Scientist: What surface of the target, an EthD family reductase from an unclassified Desulfovibrio, does this nanobody cover? I number both chains sequentially, without an antibody scheme.

The target is MALKVIISYDGTGKDRFDRGYYCKNHIPHVRRVWEPFGLLDIRPFFPGIEREAQGTICISQCVFKDKAAMEAAFAAPGTQELMDDIPNFTDLPMQAGILSAMES

The starting nanobody is EVQLVESGGGLVQPGGSLRLSCAASGFHFSHYYMSWVRQAPGKGLEWVSYIGLVPEITNYADSVKGRFTISRDNSKNTLYLQMNSLRAEDTASYYCARQRGGSLEFDVWGQGTLVTVSS

The predicted pose of the binder on its target:
């Protein structure tokens, strides 16, 4: 079963987050490293927050083939290169979590 | 400078609980797997647990499964180890270690915090 992982960064509209670099450089780099391990899709979202408000300023939804694929991808040697690239677009801490849907 | 500083150790009776903390500074904490490693007096290092970039991804040595819980708070740059049902054989210095990827290779170590389990 496909597994969704949410990568997010929390801050304000004043915190540095280079959207251009993220979409043009970082995301393609993520695909190169993780697609061989079963990444099926990655989509960035930039929630609209007021400039002074604290909130989530970037979300990336990653879809993996299954949990084992996700674990292998995150453990791969190339993943440290992805982590080392983060300062090129933000100083905010990365948050990551497995997405679970609540059924109503 | 890159630092890991453990705290929360002490003297505790068998069956007791302790919570260890590890404060990270000088590096991007959320970018690394983190481990707890322990050393009993006169013995070698024993890996205890790690936590991944996705905090739900954890692993434990068989000797501590079901008793210890690793966690992290990336917003506070802090790694935790909740230790329950402590036994005399858990007596050791506990080290926080920065891990390179999913392999058990550690490049930054804390100074350790001593846990003594004594009846």
């Amino acid at each position: 079963m496909a597994l969704k992982v949410i990568i997010s960064y929390d801050g304000t509209g004043k915190d540095r987050f280079d959207r251009g670099y993220y979409c043009k450089n970082h995301i393609p780099h993520v695909r190169r490293v993780w697609e061989p391990f079963g990444l099926l899709d990655i989509r960035p979202f930039f929630p609209g927050i007021e400039r002074e408000a604290q909130g989530t300023i970037c979300i990336s939804q990653c879809v993996f083939k299954d949990k084992a694929a996700m674990e292998a991808a995150f453990a791969a040697p190339g993943t440290q290169e992805l982590m080392d690239d983060i300062p090129n677009f933000t100083d905010l801490p990365m948050q990551a979590g497995i997405l679970s849907a609540m059924e109503s | 400078e890159v630092q890991l500083v453990e705290s929360g150790g002490g003297l505790v009776q068998p069956g007791g609980s302790l919570r260890l903390s590890c404060a990270a500074s000088g590096f991007h904490f959320s970018h690394y797997y983190m481990s707890w490693v322990r050393q009993a007096p006169g013995k070698g290092l024993e890996w205890v647990s790690y936590i991944g970039l996705v905090p739900e991804i954890t692993n434990y040595a068989d000797s501590v499964k079901g008793r210890f819980t690793i966690s992290r708070d990336n917003s506070k740059n802090t790694l935790y180890l909740q230790m329950n049902s402590l036994r005399a054989e858990d007596t050791a210095s506990y080290y926080c270690a920065r891990q390179r990827g999913g392999s058990l290779e550690f490049d930054v170590w804390g100074q350790g915090t001593l846990v003594t389990v004594s009846s």

Colleague: It covers a largely hydrophobic patch where helical residues, including M70, F74, M83 and P87, lie beside a loop and strand running from P93 to I98. The nanobody meets it mainly with CDR1 and CDR2. All structures and outcomes here are computed, with no laboratory measurement behind them.

Scientist: What happens with H31->Y and Y33->H in the binder's CDR1?

Colleague: The modelled interface is about as good as before. Y31 lies against the target's M83, I86 and P87, as histidine does, but lacks its hydrogen bond to the M83 backbone. H33 trades tyrosine's packing against target F74 for a hydrogen bond to that residue's backbone. Gains and losses may cancel, and the starting design stays.

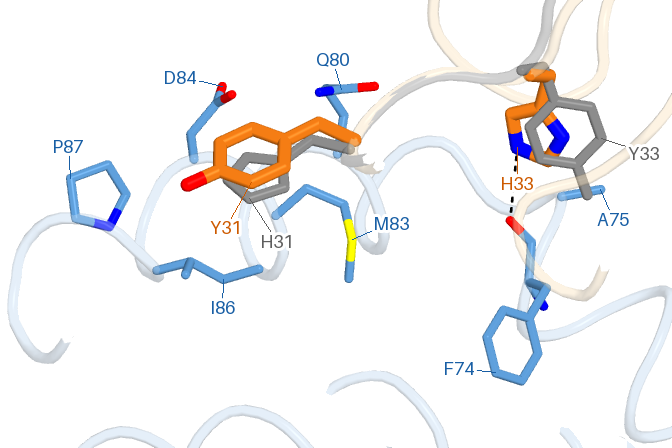
H31->Y and Y33->H near target F74, M83, I86 and P87, with old side chains gray, new ones orange and target residues blue. Each close-up shows one of several predicted models, with close polar atoms joined by dashes; the discussion ignores those that don't recur across predictions.

Scientist: How about P55->V with I57->R, in CDR2?

Colleague: Computed binding goes down sharply. In the starting design, P55 only grazes target A96, while I57 rests against target M70 and E71. The mutant has no reliable placement, so its contacts are unknown. A long, charged arginine may suit the methionine poorly, though losing proline's rigidity could also matter.

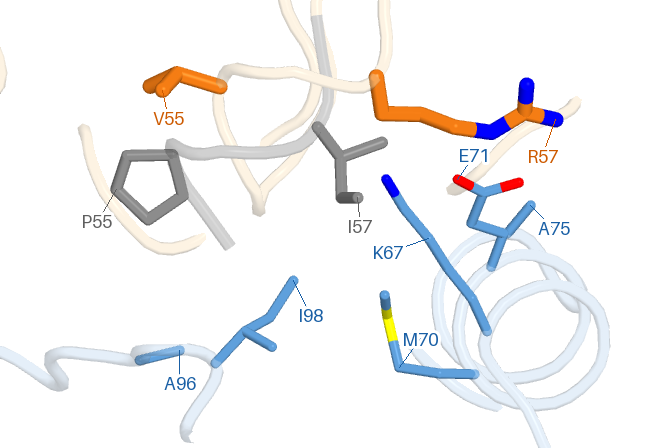
P55->V and I57->R, with target M70, E71 and A96.

Scientist: And L53->I with V54->I, in the same loop?

Colleague: Computed binding holds roughly level, so neither swap is kept. I53 touches target F74 and M83, just as leucine does. I54 keeps F74 and A96 and reaches the target's V5, but gives up G97 and I98. Both side chains remain aliphatic, which plausibly suits this greasy area.

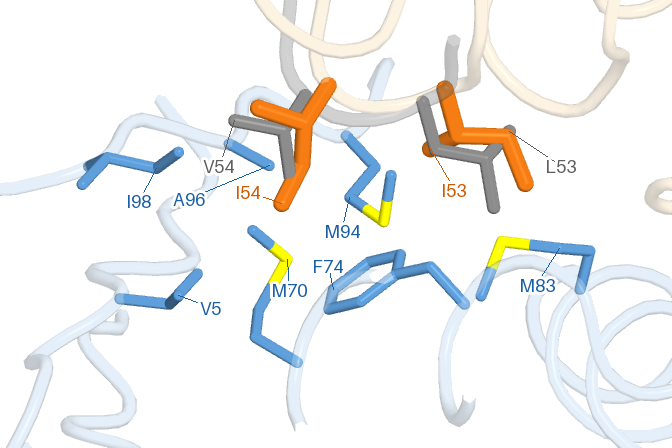
L53->I and V54->I among target V5, F74, M83 and A96.

Scientist: What do Y32->P and Y33->H do together?

Colleague: The modelled interface deteriorates. The original tyrosines lean on target Q80 and F74, respectively, and the mutant cannot be positioned with confidence. H33 is tolerated alongside Y31, so suspicion falls on proline, which removes an aromatic ring and constrains the CDR1 backbone.

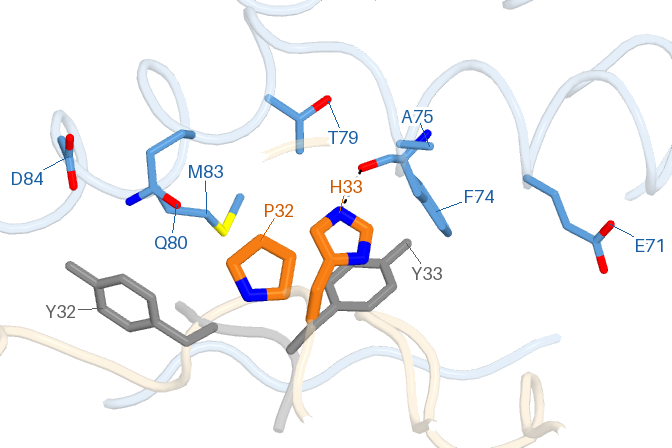
Y32->P and Y33->H beside target F74 and Q80.

Scientist: What about L53->G alone?

Colleague: Computed binding goes down. Leucine bridges the target's F74 and M83, and with glycine the binding position becomes uncertain. Removing the side chain probably leaves a hydrophobic gap and loosens the loop.

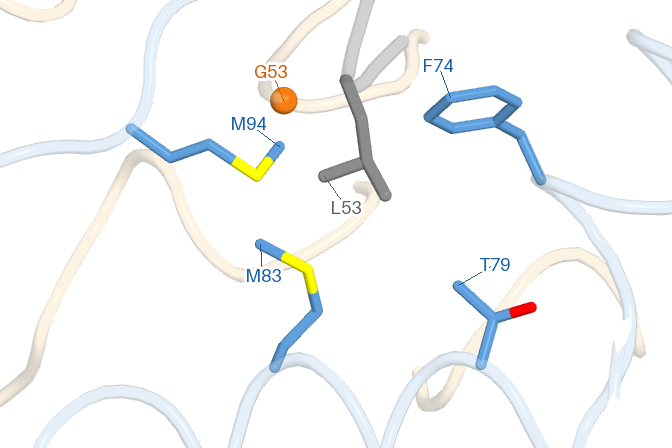
L53->G, with target F74 and M83.

Scientist: How does S30->D with Y32->A fare in CDR1?

Colleague: The modelled interface deteriorates badly. Originally, S30 touches target M94 and hydrogen-bonds to its backbone, while Y32 meets target Q80. The mutant yields no trustworthy arrangement. Aspartate could be costly to bury beside that backbone, and alanine covers far less than tyrosine, but the two effects cannot be separated.

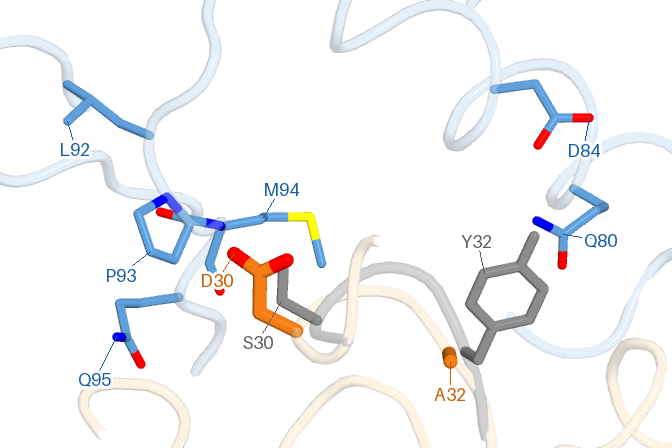
S30->D and Y32->A laid onto the earlier design's pose, near target Q80 and M94.

Scientist: And S30->A by itself?

Colleague: Computed binding is essentially unchanged. Alanine only brushes target P93 and M94. Serine's hydrogen bond to the M94 backbone disappears, as does one from the binder's framework residue N74, while the binder's G102 gains a backbone bond to target A75. The hydroxyl seems dispensable here, but with no gain, serine stays.

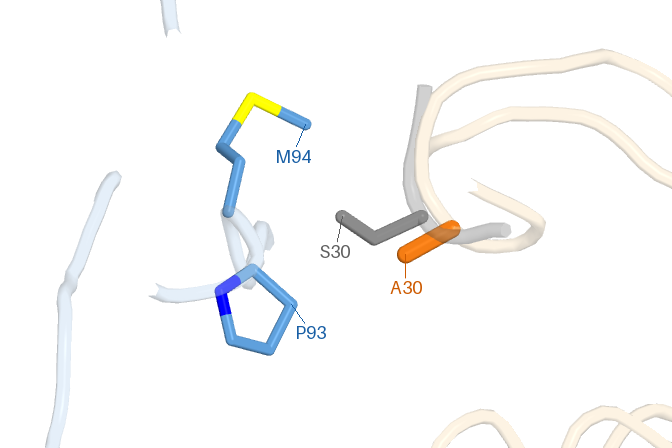
S30->A next to target P93 and M94.

Scientist: What comes of Y32->D with L53->Y?

Colleague: The modelled interface deteriorates. The original residues meet target Q80 and the F74 and M83 pair, respectively, and where the mutant sits is unclear. Aspartate replaces a broad ring with a small charge, while tyrosine brings bulk and a hydroxyl to a hydrophobic spot. Either could be responsible.

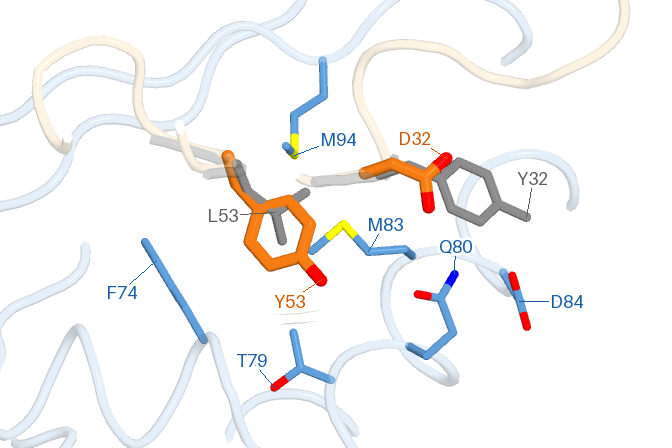
Y32->D and L53->Y, with target F74, Q80 and M83.

Scientist: How about Y32->F with P55->I?

Colleague: Computed binding goes up, making this the best design so far. F32 keeps tyrosine's contact with target Q80. Where proline only skims target A96, I55 forms a backbone-to-backbone hydrogen bond with it, and the binder's E56 now touches target G97. Unlike proline, isoleucine has a backbone NH and more freedom, which may help CDR2 align with the strand. Neither swap is isolated, but both carry forward.

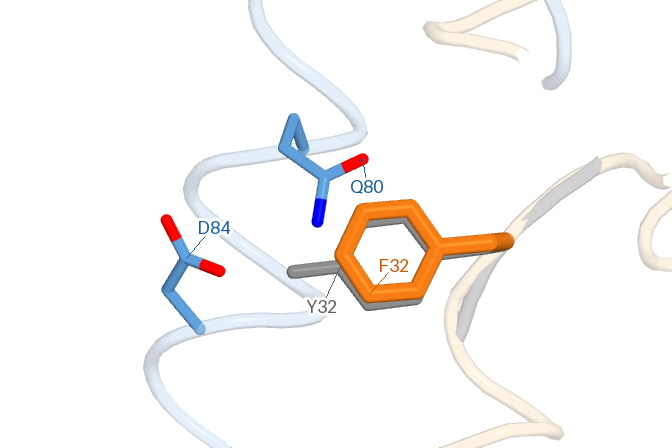
Y32->F beside target Q80 and D84.

Scientist: From there, what do V54->I and I57->V do?

Colleague: Computed binding goes down steeply. Before the swaps, V54 contacts target F74, A96 and G97, and I57 contacts M70 and E71. Afterwards there is no dependable placement. I54 is tolerated in the earlier mutant with I53, so shortening residue 57 may be the trouble, although CDR2 might now have less room at 54.

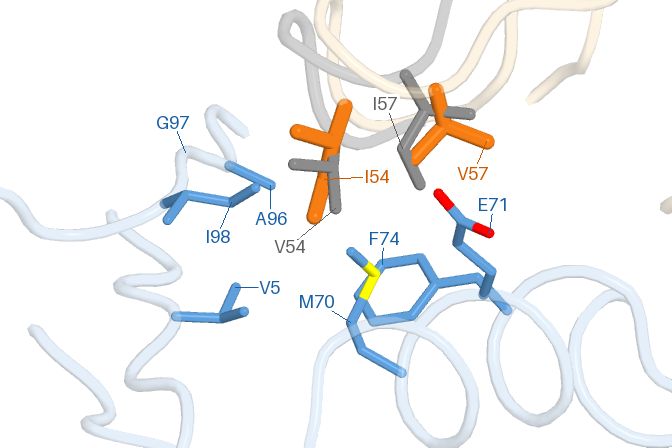
V54->I and I57->V near target M70, E71, F74 and A96.

Scientist: And F32->Y with Y33->W?

Colleague: The modelled interface improves greatly, and this becomes the best design so far. The restored Y32 still meets target Q80. W33 rests against target A75, whereas tyrosine rests against F74, and the binder's I57 picks up F74. The larger indole may cover the helix better, though the returning hydroxyl at 32 could contribute too.

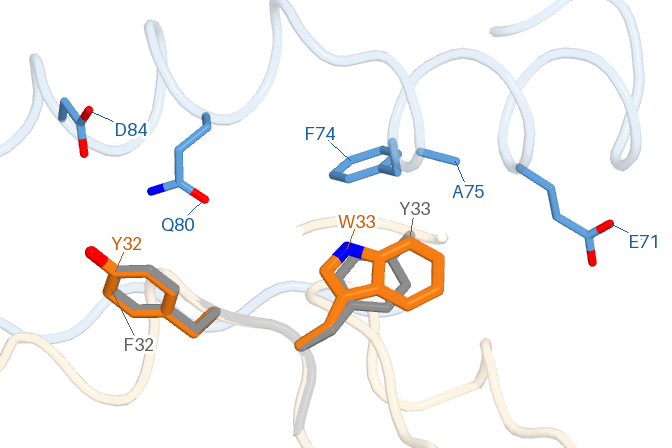
F32->Y and Y33->W, with target F74, A75 and Q80.

Scientist: What happens with H31->N and L53->F?

Colleague: Computed binding goes down. F53 reaches further than leucine, adding target T79, M94 and A96 to F74 and M83. N31 still touches M83, but loses I86 and P87 and hydrogen-bonds to the backbone of M94 instead of M83. The binder's H28 also leaves P87, for target D91 and P93. CDR1 appears to slide away from the helix, which the extra contacts may not repay.

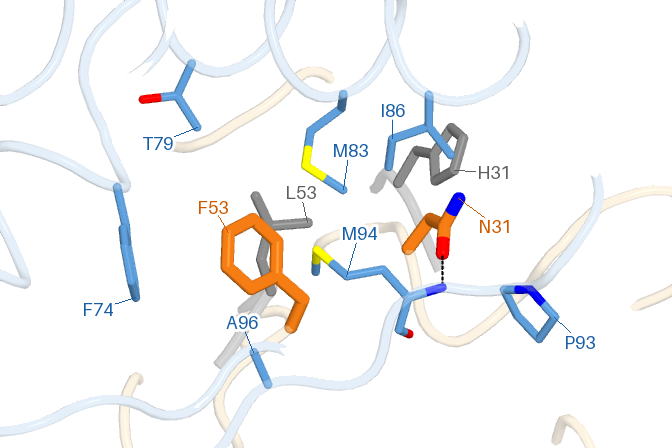
H31->N and L53->F among target F74, T79, M83, I86 and M94.

Scientist: How about S30->R with V54->L?

Colleague: The modelled interface deteriorates severely. In the best design so far, S30 sits against target P93 and M94, and V54 against F74, A96 and G97. The mutant's position cannot be trusted. Both replacements are larger, and leucine branches differently from valine, so crowding at either site is plausible.

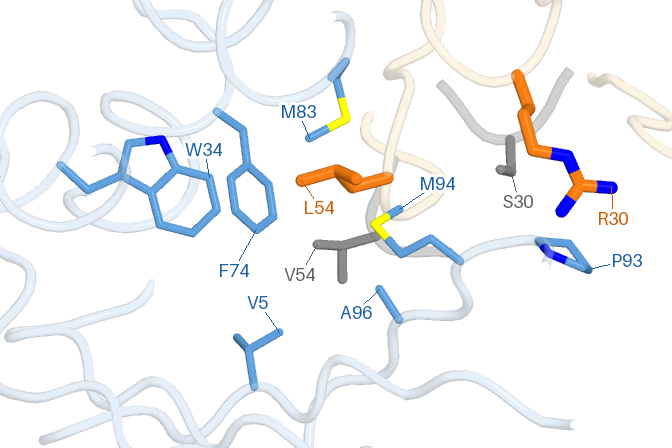
S30->R and V54->L near target F74, P93, M94 and A96.

Scientist: What about H31->I with I57->Y?

Colleague: Computed binding goes down a long way. H31 normally lies against target M83, I86 and P87, and I57 against M70, E71 and F74, but no convincing complex emerges for the mutant. Isoleucine lacks histidine's flat ring and hydrogen-bonding side chain, while tyrosine may be too bulky at 57. Either or both could matter.

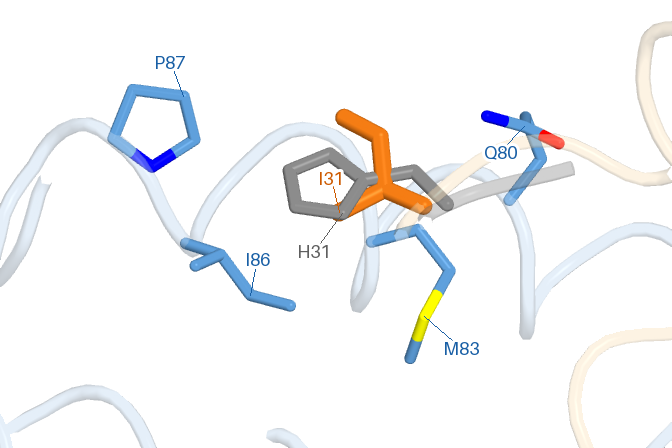
H31->I beside target M83, I86 and P87.

Scientist: And L53->F with I55->L?

Colleague: The modelled interface deteriorates markedly. F53 again spreads out, touching target F74, T79, M83 and M94. L55 makes no lasting contact, so the backbone bond to A96 is gone. So are the hydrogen bonds from the binder's E56 to target I98 and from its N74 to target M94. CDR2 seems to lose its hold on the strand, perhaps through the ring's bulk, or because leucine favors an extended backbone less than isoleucine does.

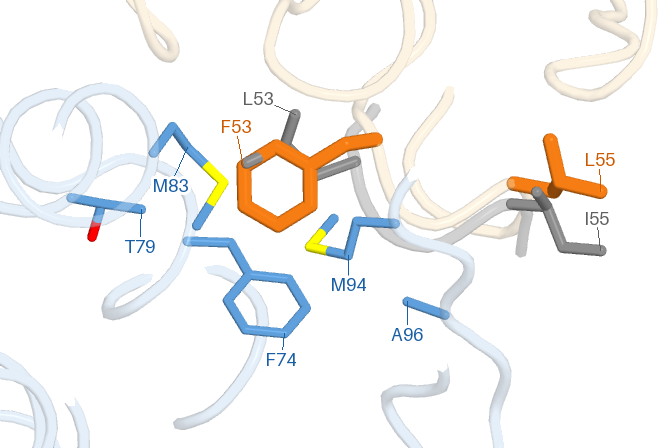
L53->F and I55->L, with target F74, T79, M83, M94 and A96.

Scientist: What do S30->N and I57->L give?

Colleague: Computed binding goes down substantially. L57 touches the same target residues as isoleucine, M70, E71 and F74. N30 keeps a hydrogen bond to the M94 backbone but loses serine's snug contact with P93 and M94. The binder's H31 moves its hydrogen bond from M83 to M94, and both it and H28 leave P87. That suggests a displaced CDR1, though the contacts do not fully explain so large a drop.

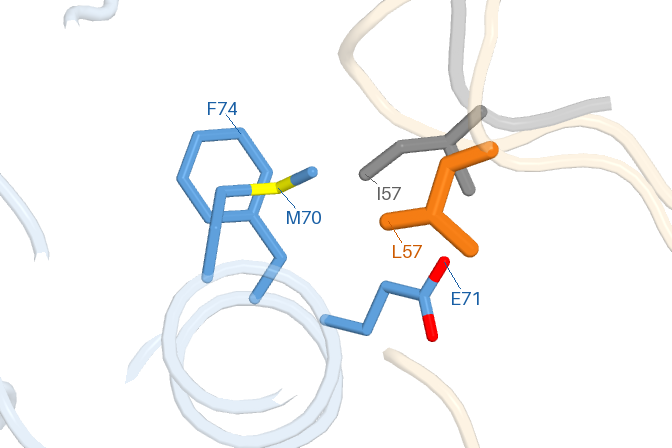
I57->L against target M70, E71 and F74.

Scientist: What about G102->A, in CDR3?

Colleague: The modelled interface improves, giving a new best design so far. Glycine hardly reaches target A75, whereas alanine nestles against it. This lone swap earns the credit, probably because its methyl group fills a small gap, and perhaps because it steadies the loop.

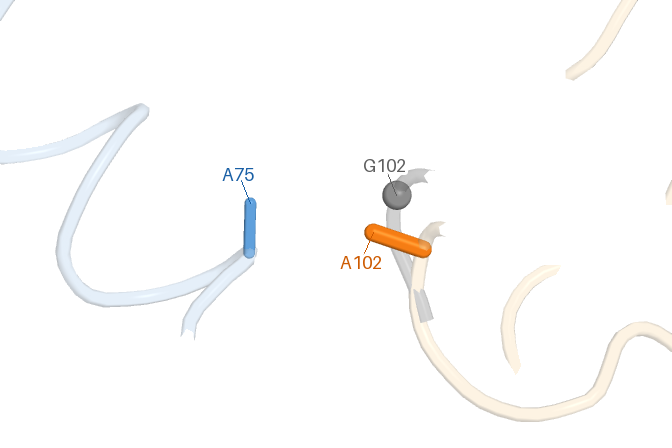
G102->A next to target A75.

Scientist: Which design is best overall?

Colleague: That one, with Y33->W, P55->I and G102->A relative to the start and tyrosine back at 32. Its computed binding is far above the starting design's, and its interface is predicted with confidence.

Its sequence is EVQLVESGGGLVQPGGSLRLSCAASGFHFSHYWMSWVRQAPGKGLEWVSYIGLVIEITNYADSVKGRFTISRDNSKNTLYLQMNSLRAEDTASYYCARQRGASLEFDVWGQGTLVTVSS

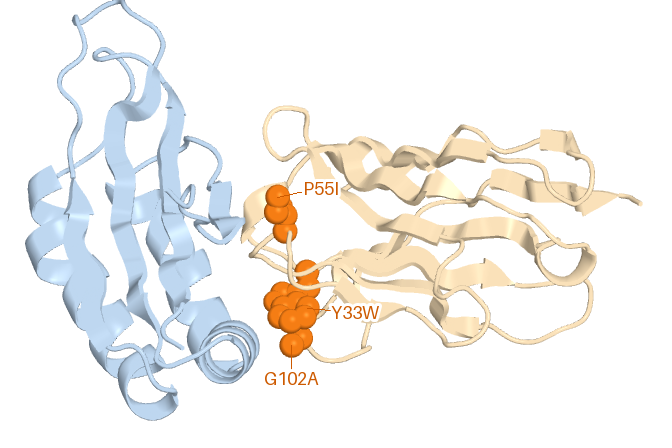
The whole final complex, with the target pale blue, the binder pale orange and side chains that differ from the start as orange spheres.

Scientist: So what does this target want from a binder?

Colleague: The predictions favor aliphatic CDR2 side chains around the target's F74, with L53 also reaching M83, V54 meeting the strand and I57 covering M70 and E71. They favor I55 and E56 lying along that strand, hydrogen-bonded to the backbone of A96 and I98. In CDR1, they favor a small residue at 30 and rings at 31 to 33: histidine by target M83, I86 and P87, tyrosine or phenylalanine at 32, and tryptophan by target A75, which A102 also touches.

They disfavor glycine at 53 and, more tentatively because the swaps come in pairs, aromatics at 53, larger or charged residues at 30, loss of the ring at 31 or 32, and replacing I57. Even similar side chains can accompany large predicted losses, and extra contacts at one position may not make up for a weaker hold on the helix or strand.